Q: A tryptophan sits among the strands at this site on rat galectin-5, a galactoside-binding protein.

The target sequence is SSFSTQTPYPNLAVPFFTSIPNGLYPSKSIVISGVVLSDAKRFQINLRCGGDIAFHLNPRFDENAVVRNTQINNSWGPEERSLPGSMPFSRGQRFSVWILCEGHCFKVAVDGQHICEYSHRLMNLPDINTLEVAGDIQLTHVET

The starting minibinder, 68 residues long, is MLTPEEAKRKAKLYKKRIKELRKYDPEKADEFEKALKEFEELGAESEEGRRLLFRAMIGIVFKLSKYQ

Predicted structure:
Amino acid sequence: SSFSTQTPYPNLAVPFFTSIPNGLYPSKSIVISGVVLSDAKRFQINLRCGGDIAFHLNPRFDENAVVRNTQINNSWGPEERSLPGSMPFSRGQRFSVWILCEGHCFKVAVDGQHICEYSHRLMNLPDINTLEVAGDIQLTHVET
Amino acid sequence: MLTPEEAKRKAKLYKKRIKELRKYDPEKADEFEKALKEFEELGAESEEGRRLLFRAMIGIVFKLSKYQ
Repeated sequence: SSFSTQTPYPNLAVPFFTSIPNGLYPSKSIVISGVVLSDAKRFQINLRCGGDIAFHLNPRFDENAVVRNTQINNSWGPEERSLPGSMPFSRGQRFSVWILCEGHCFKVAVDGQHICEYSHRLMNLPDINTLEVAGDIQLTHVET
Repeated sequence: MLTPEEAKRKAKLYKKRIKELRKYDPEKADEFEKALKEFEELGAESEEGRRLLFRAMIGIVFKLSKYQ
């Protein structure tokens, strides 16, 4: 017989690390939901490839920005900060982040609204196989 | 996971988004409309129904983003 165990929030302690089975591929989506802490400064969602960060998604409340970047050999590339409207995250508020991997980019939606695309800088999608979530949130749901 | 109350609200909102998508991609709009109909048949108290709705919501958002 198979066992399916749904665990409560204690298994989602931040910083949170989990594998992405078989890594990324076009059409793969990842869901991260939580609550931003009332005094939050920043949090981050990282899609990792070994010691590198293929996609760093970093809402910063102290800068009123959502920073995206890639880290290769501990060196950050150029930041991307453009948004179609106002800051999509708020201190104290529930959120849901959807990241869709497509062949040429990641697409990100927050609370059902598309906010950005991010062209791949590390191209070996199957090697991007670890999700990290860290910073000033309470994590409530992760789906890889 | 959506609660039953959230699922009911989201189904109404996403029907509007499907109507918008139909202007650009009627075949995909038909596919998503079928998924919402399946949700309605299963009902909001069904976890299977809520999961099906959620997957459709993701598809709708990112398909529609192609035309914005």

How does it meet that tryptophan?

A: Its third helix lays F54, M57, I58, V61 and F62 against the tryptophan, the target's W98. All structures and binding outcomes here are computed, not measured.

Q: The first candidate edits F to L at position 54, where the phenylalanine touches the target's V31 and W98. Does that do anything to binding at all?

A: Yes, it greatly strengthens predicted binding, and this becomes the parent sequence, the basis for further edits. L54 keeps W98 and gives up V31. A smaller hydrophobic side chain may fit more comfortably beside the tryptophan.

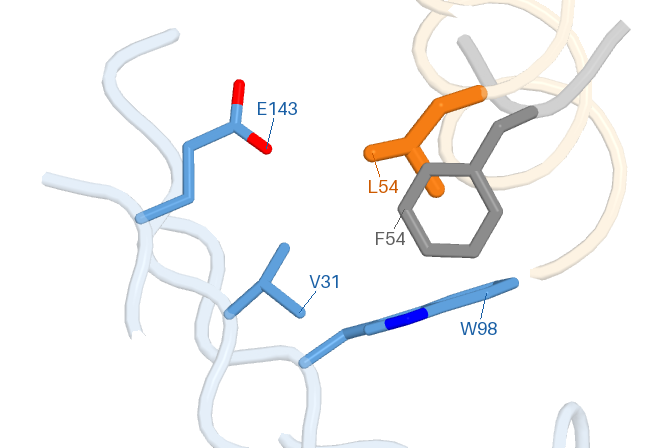
F to L at position 54 beside the target's V31, W98 and E143, with the old side chain gray, the new one orange and target residues blue. Each close-up shows one of several predicted models, with close polar atoms joined by dashes; the text goes by what most predictions agree on, which may be fewer bonds.

Q: The binder's K63, in helix 3, has no steady partner on the target. Could K to Y at position 63 boost affinity?

A: No, it likely reduces binding, so lysine stays. The tyrosine finds no partner either, and the contacts don't explain the predicted loss.

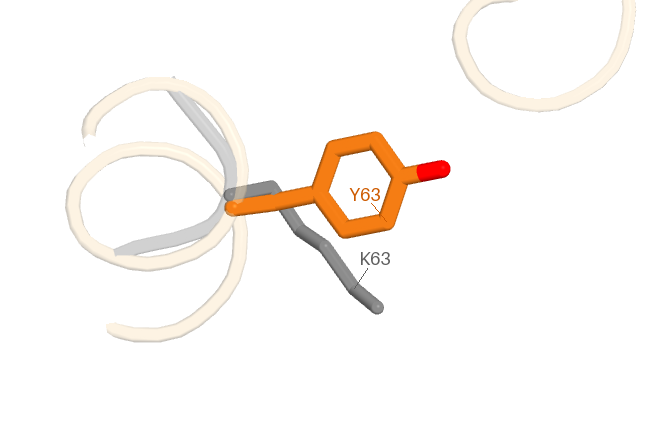
K to Y at position 63, with no target residue near enough to draw.

Q: The binder's S65 rests against the target's H114. With S to P at position 65, would the complex be more or less stable?

A: About equally stable in the prediction, so the edit isn't kept. Proline lets go of H114, while the binder's K66 picks it up, Y67 meets the target's P84, and Q68 makes a backbone hydrogen bond to the target's Q113. These gains may offset the loss.

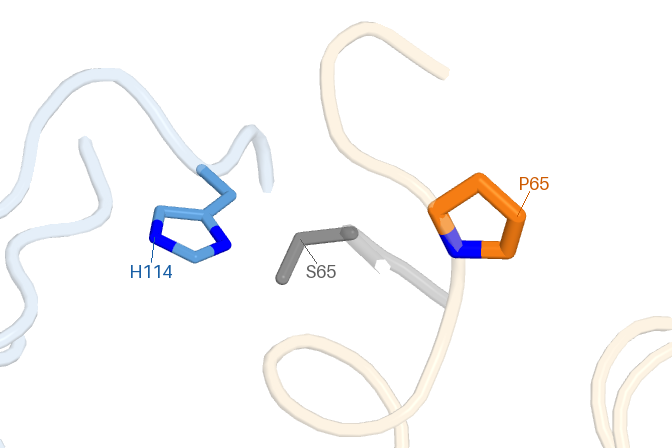
S to P at position 65, with the target's H114.

Q: The binder's M57 lies against the target's W98. Does M to L at position 57 compromise binding relative to the parent sequence?

A: Yes, predicted binding suffers badly, and methionine stays. Leucine still touches W98, and the binder's R55 gains a hydrogen bond to the target's S27 backbone. However, the binder's L54 loses W98, and its R17 and V61 lose the target's G112. The branched side chain may shift how the helix sits.

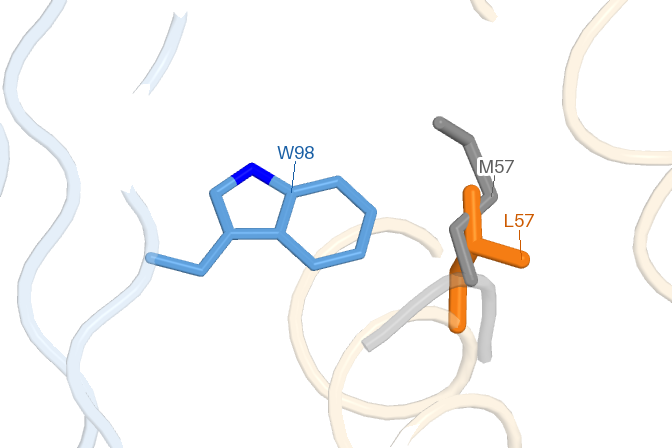
M to L at position 57, with the target's W98.

Q: The binder's R55, in helix 3, holds no consistent target contact in the parent sequence. Is binding gained or reduced with R to E at position 55?

A: Neither; predicted binding is essentially unchanged, and arginine stays. The glutamate sits near the target's E143, also negative, apparently at little cost.

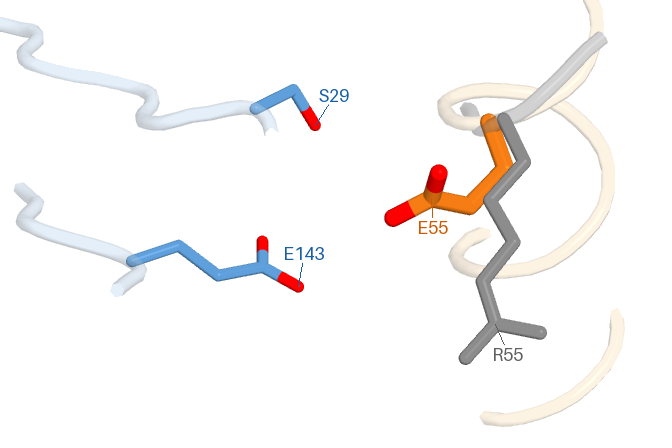
R to E at position 55, with the target's S29 and E143.

Q: Back to the serine beside the target's H114: does S to A at position 65 make the association less stable?

A: No, the modelled association becomes more stable, and A65 joins the parent sequence. It touches H114 just as serine does. Alanine's stronger preference for helices, or its small nonpolar surface, may account for the gain.

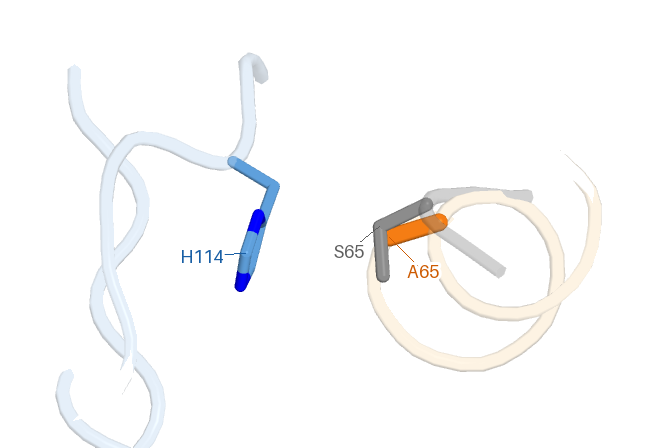
S to A at position 65, with the target's H114.

Q: The next candidate combines K to Q at position 10 and R to K at position 17, in helix 1, with K to S at position 63 and K to E at position 66, in helix 3. Of the old residues, only R17 engages the target, hydrogen bonding to its G112 backbone. Does this set do anything to binding?

A: Yes, it strengthens predicted binding, and all four edits carry forward. Q10, K17 and S63 have no lasting target contacts, while E66 forms a salt bridge with the target's K107 despite lying near its negative E102. That bridge plausibly helps, but no edit can be credited alone.

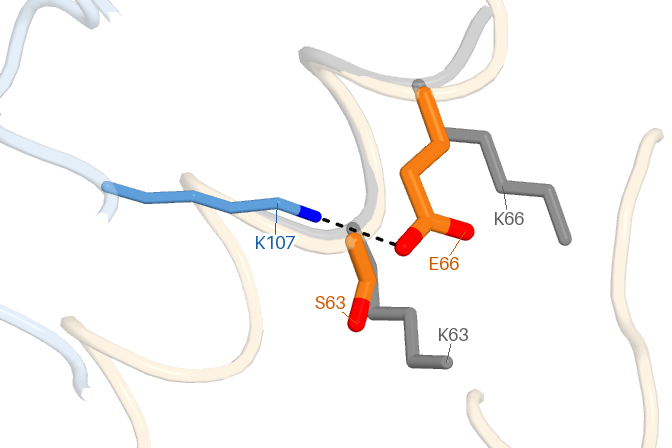
K to E at position 66 and K to S at position 63, with the target's K107.

Q: In this parent sequence, R55 hydrogen bonds to the side chain and backbone of the target's S29 and forms a salt bridge with its E143. Could R to H at position 55 boost affinity?

A: No, binding is expected to stay level, so arginine remains. Histidine only grazes S29, but the binder's E47 gains the target's F3 and T5, and the binder's R51 also reaches F3, perhaps compensating.

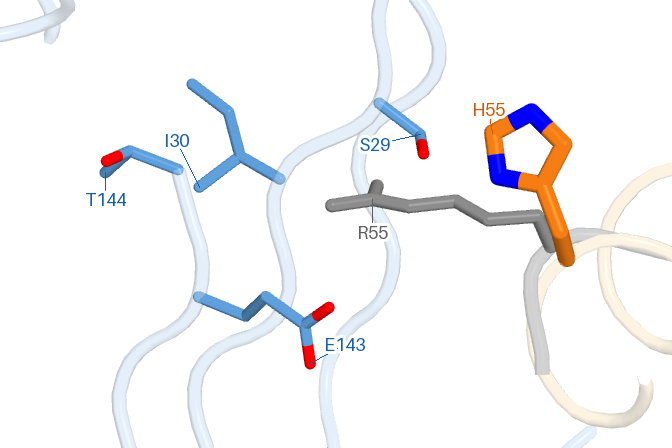
R to H at position 55, with the target's S29, I30, E143 and T144.

Q: Now take Y to F at position 14, L to W at position 54, I to V at position 58 and V to S at position 61. The old residues all touch the target's W98, Y14 only faintly from helix 1; I58 also meets the target's S29, and V61 its G112. Would the complex be more or less stable?

A: Far less stable by prediction, and none is kept. The binder can't be placed reliably, so its new contacts are unknown. Reshaping so much of the hydrophobic patch probably spoils the fit, though the blame can't be apportioned.

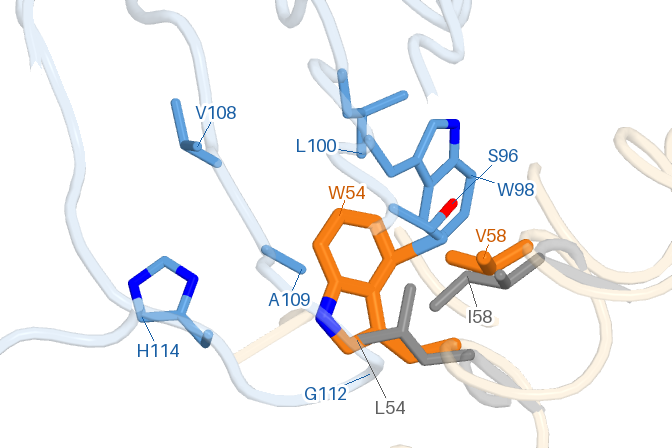
L to W at position 54 and I to V at position 58, with the old binder overlaid on the new pose and target residues including W98, L100 and H114.

Q: Does R to G at position 55, replacing the arginine that engages the target's S29 and E143, compromise binding?

A: Yes, severely in the prediction, so it is dropped. Glycine contacts nothing steadily, the binder's V61 loses the target's G112, and its F62 loses W98. Since histidine is tolerated without arginine's bonds, glycine's tendency to loosen helices may be the larger problem.

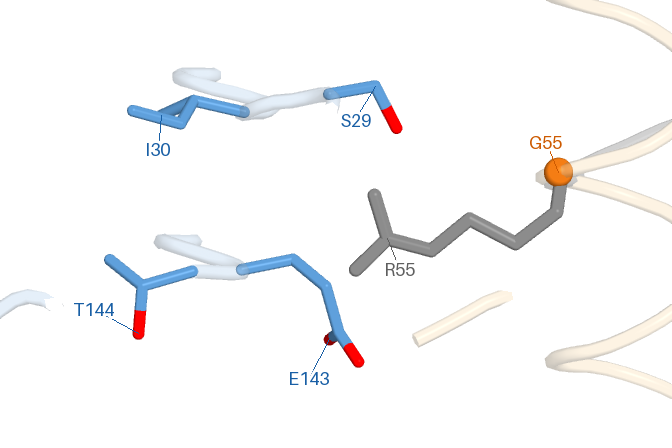
R to G at position 55, with the target's S29, I30, E143 and T144.

Q: Is binding gained or reduced with M to E at position 57, where methionine lies against the target's W98?

A: Predicted binding is sharply reduced, and methionine stays. Glutamate still touches W98, but the binder's M1, R51 and V61 lose their links to the target's H141, E143 and G112, respectively. Shielding a negative charge from water against an aromatic ring is probably costly.

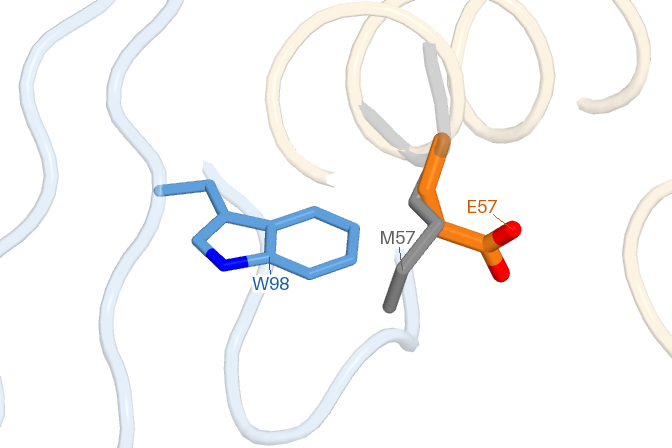
M to E at position 57, with the target's W98.

Q: The binder's A65 sits against the target's H114. Does A to T at position 65 make the association less stable?

A: Yes, the modelled association becomes much less stable, so alanine stays. Threonine keeps H114 and hydrogen bonds to the target's K107, but the binder's E66 loses its bridge to that lysine, while V61 and F62 lose the target's G112 and W98. A branched side chain may crowd this spot.

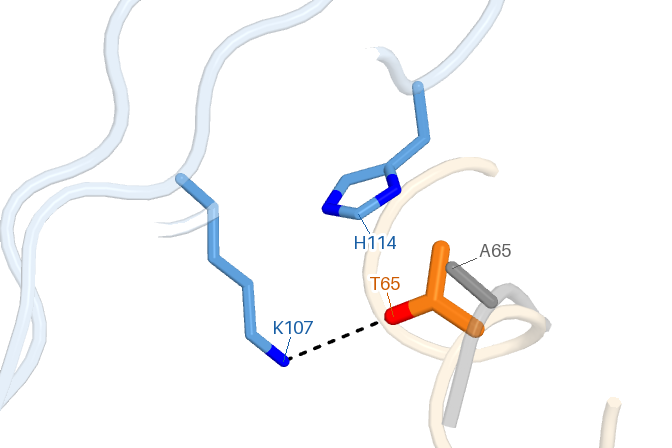
A to T at position 65, with the target's K107 and H114.

Q: Does A to S at position 65, restoring the original neighbor of the target's H114, do anything to binding?

A: Yes, it greatly weakens predicted binding and isn't kept. Serine retains H114, but the binder's V61 and F62 again lose G112 and W98. Alanine may help seat this stretch of helix.

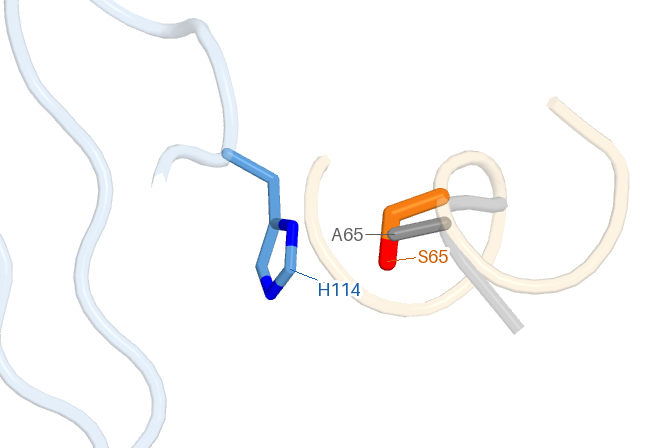
A to S at position 65, with the target's H114.

Q: Another candidate joins L to K at position 13, R to H at position 55, I to V at position 60 and A to S at position 65. The binder's L13 and I60, in helices 1 and 3, lack regular target partners; R55 engages the target's S29 and E143, and A65 its H114. Could these boost affinity?

A: No, computed binding stays about level, and the parent sequence stands. H55 brushes the target's S27 and S29, S65 keeps H114, and K13 and V60 remain unengaged. Serine's cost seems to depend on the accompanying edits, for reasons the contacts don't reveal.

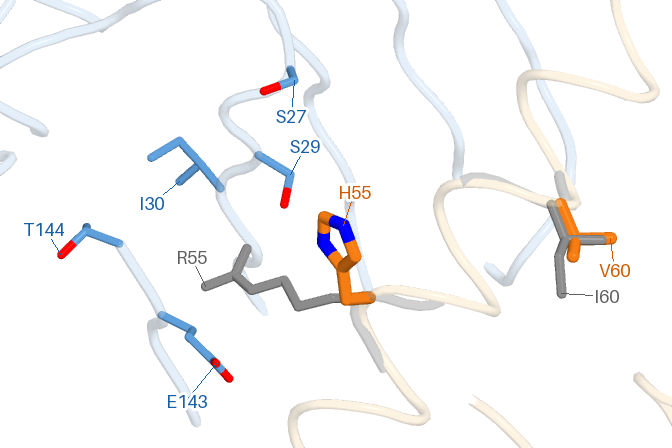
R to H at position 55 and I to V at position 60, with target residues including S27, S29 and E143.

Q: With M to K at position 57, replacing the methionine on the target's W98, would the complex be more or less stable?

A: Less stable in the prediction, so methionine stays. Lysine keeps W98, while the binder's M1 loses its backbone hydrogen bond to the target's H141. Lysine's long, unbranched chain may partly mimic methionine, which would explain a milder loss than with leucine or glutamate.

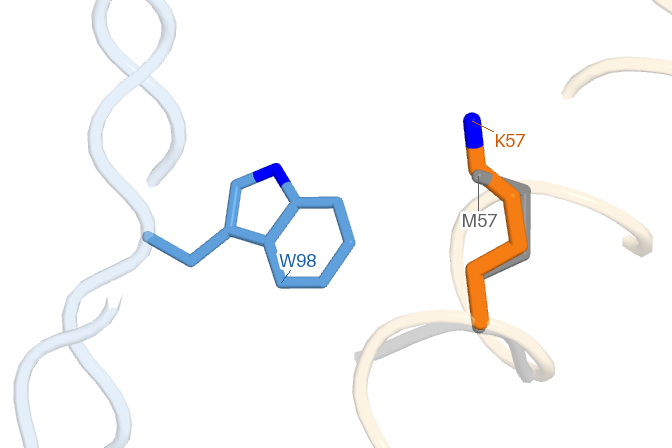
M to K at position 57, with the target's W98.

Q: Which design comes out best overall?

A: The one carrying Q10, K17, L54, S63, A65 and E66. It is predicted to bind far better than the start, with a confidently modelled interface.

Its sequence is MLTPEEAKRQAKLYKKKIKELRKYDPEKADEFEKALKEFEELGAESEEGRRLLLRAMIGIVFSLAEYQ

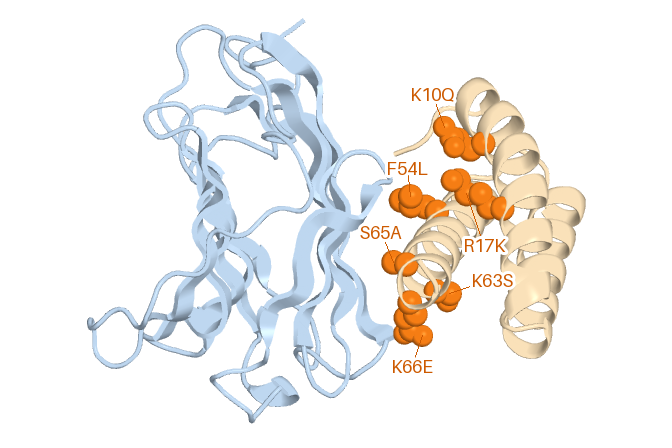
The final complex, with the target pale blue, the binder pale orange and side chains that differ from the start as orange spheres.

Q: What does this target want from a binder?

A: The predictions favor a hydrophobic helix face around the target's W98: leucine over phenylalanine at binder position 54, flexible methionine at 57, and I58, V61 and F62 alongside, with F62 also reaching the target's L100, K107, V108, A109 and H114. They favor small, helix-friendly alanine at 65.

At the edges, the binder's R51 and R55 pair with the target's E143, and its E66 with K107, though histidine serves about as well at 55 and E66's own contribution is uncertain. The predictions disfavor glycine at 55, leucine or a charge at 57, threonine and usually serine at 65, and the combined reshaping of the patch around W98.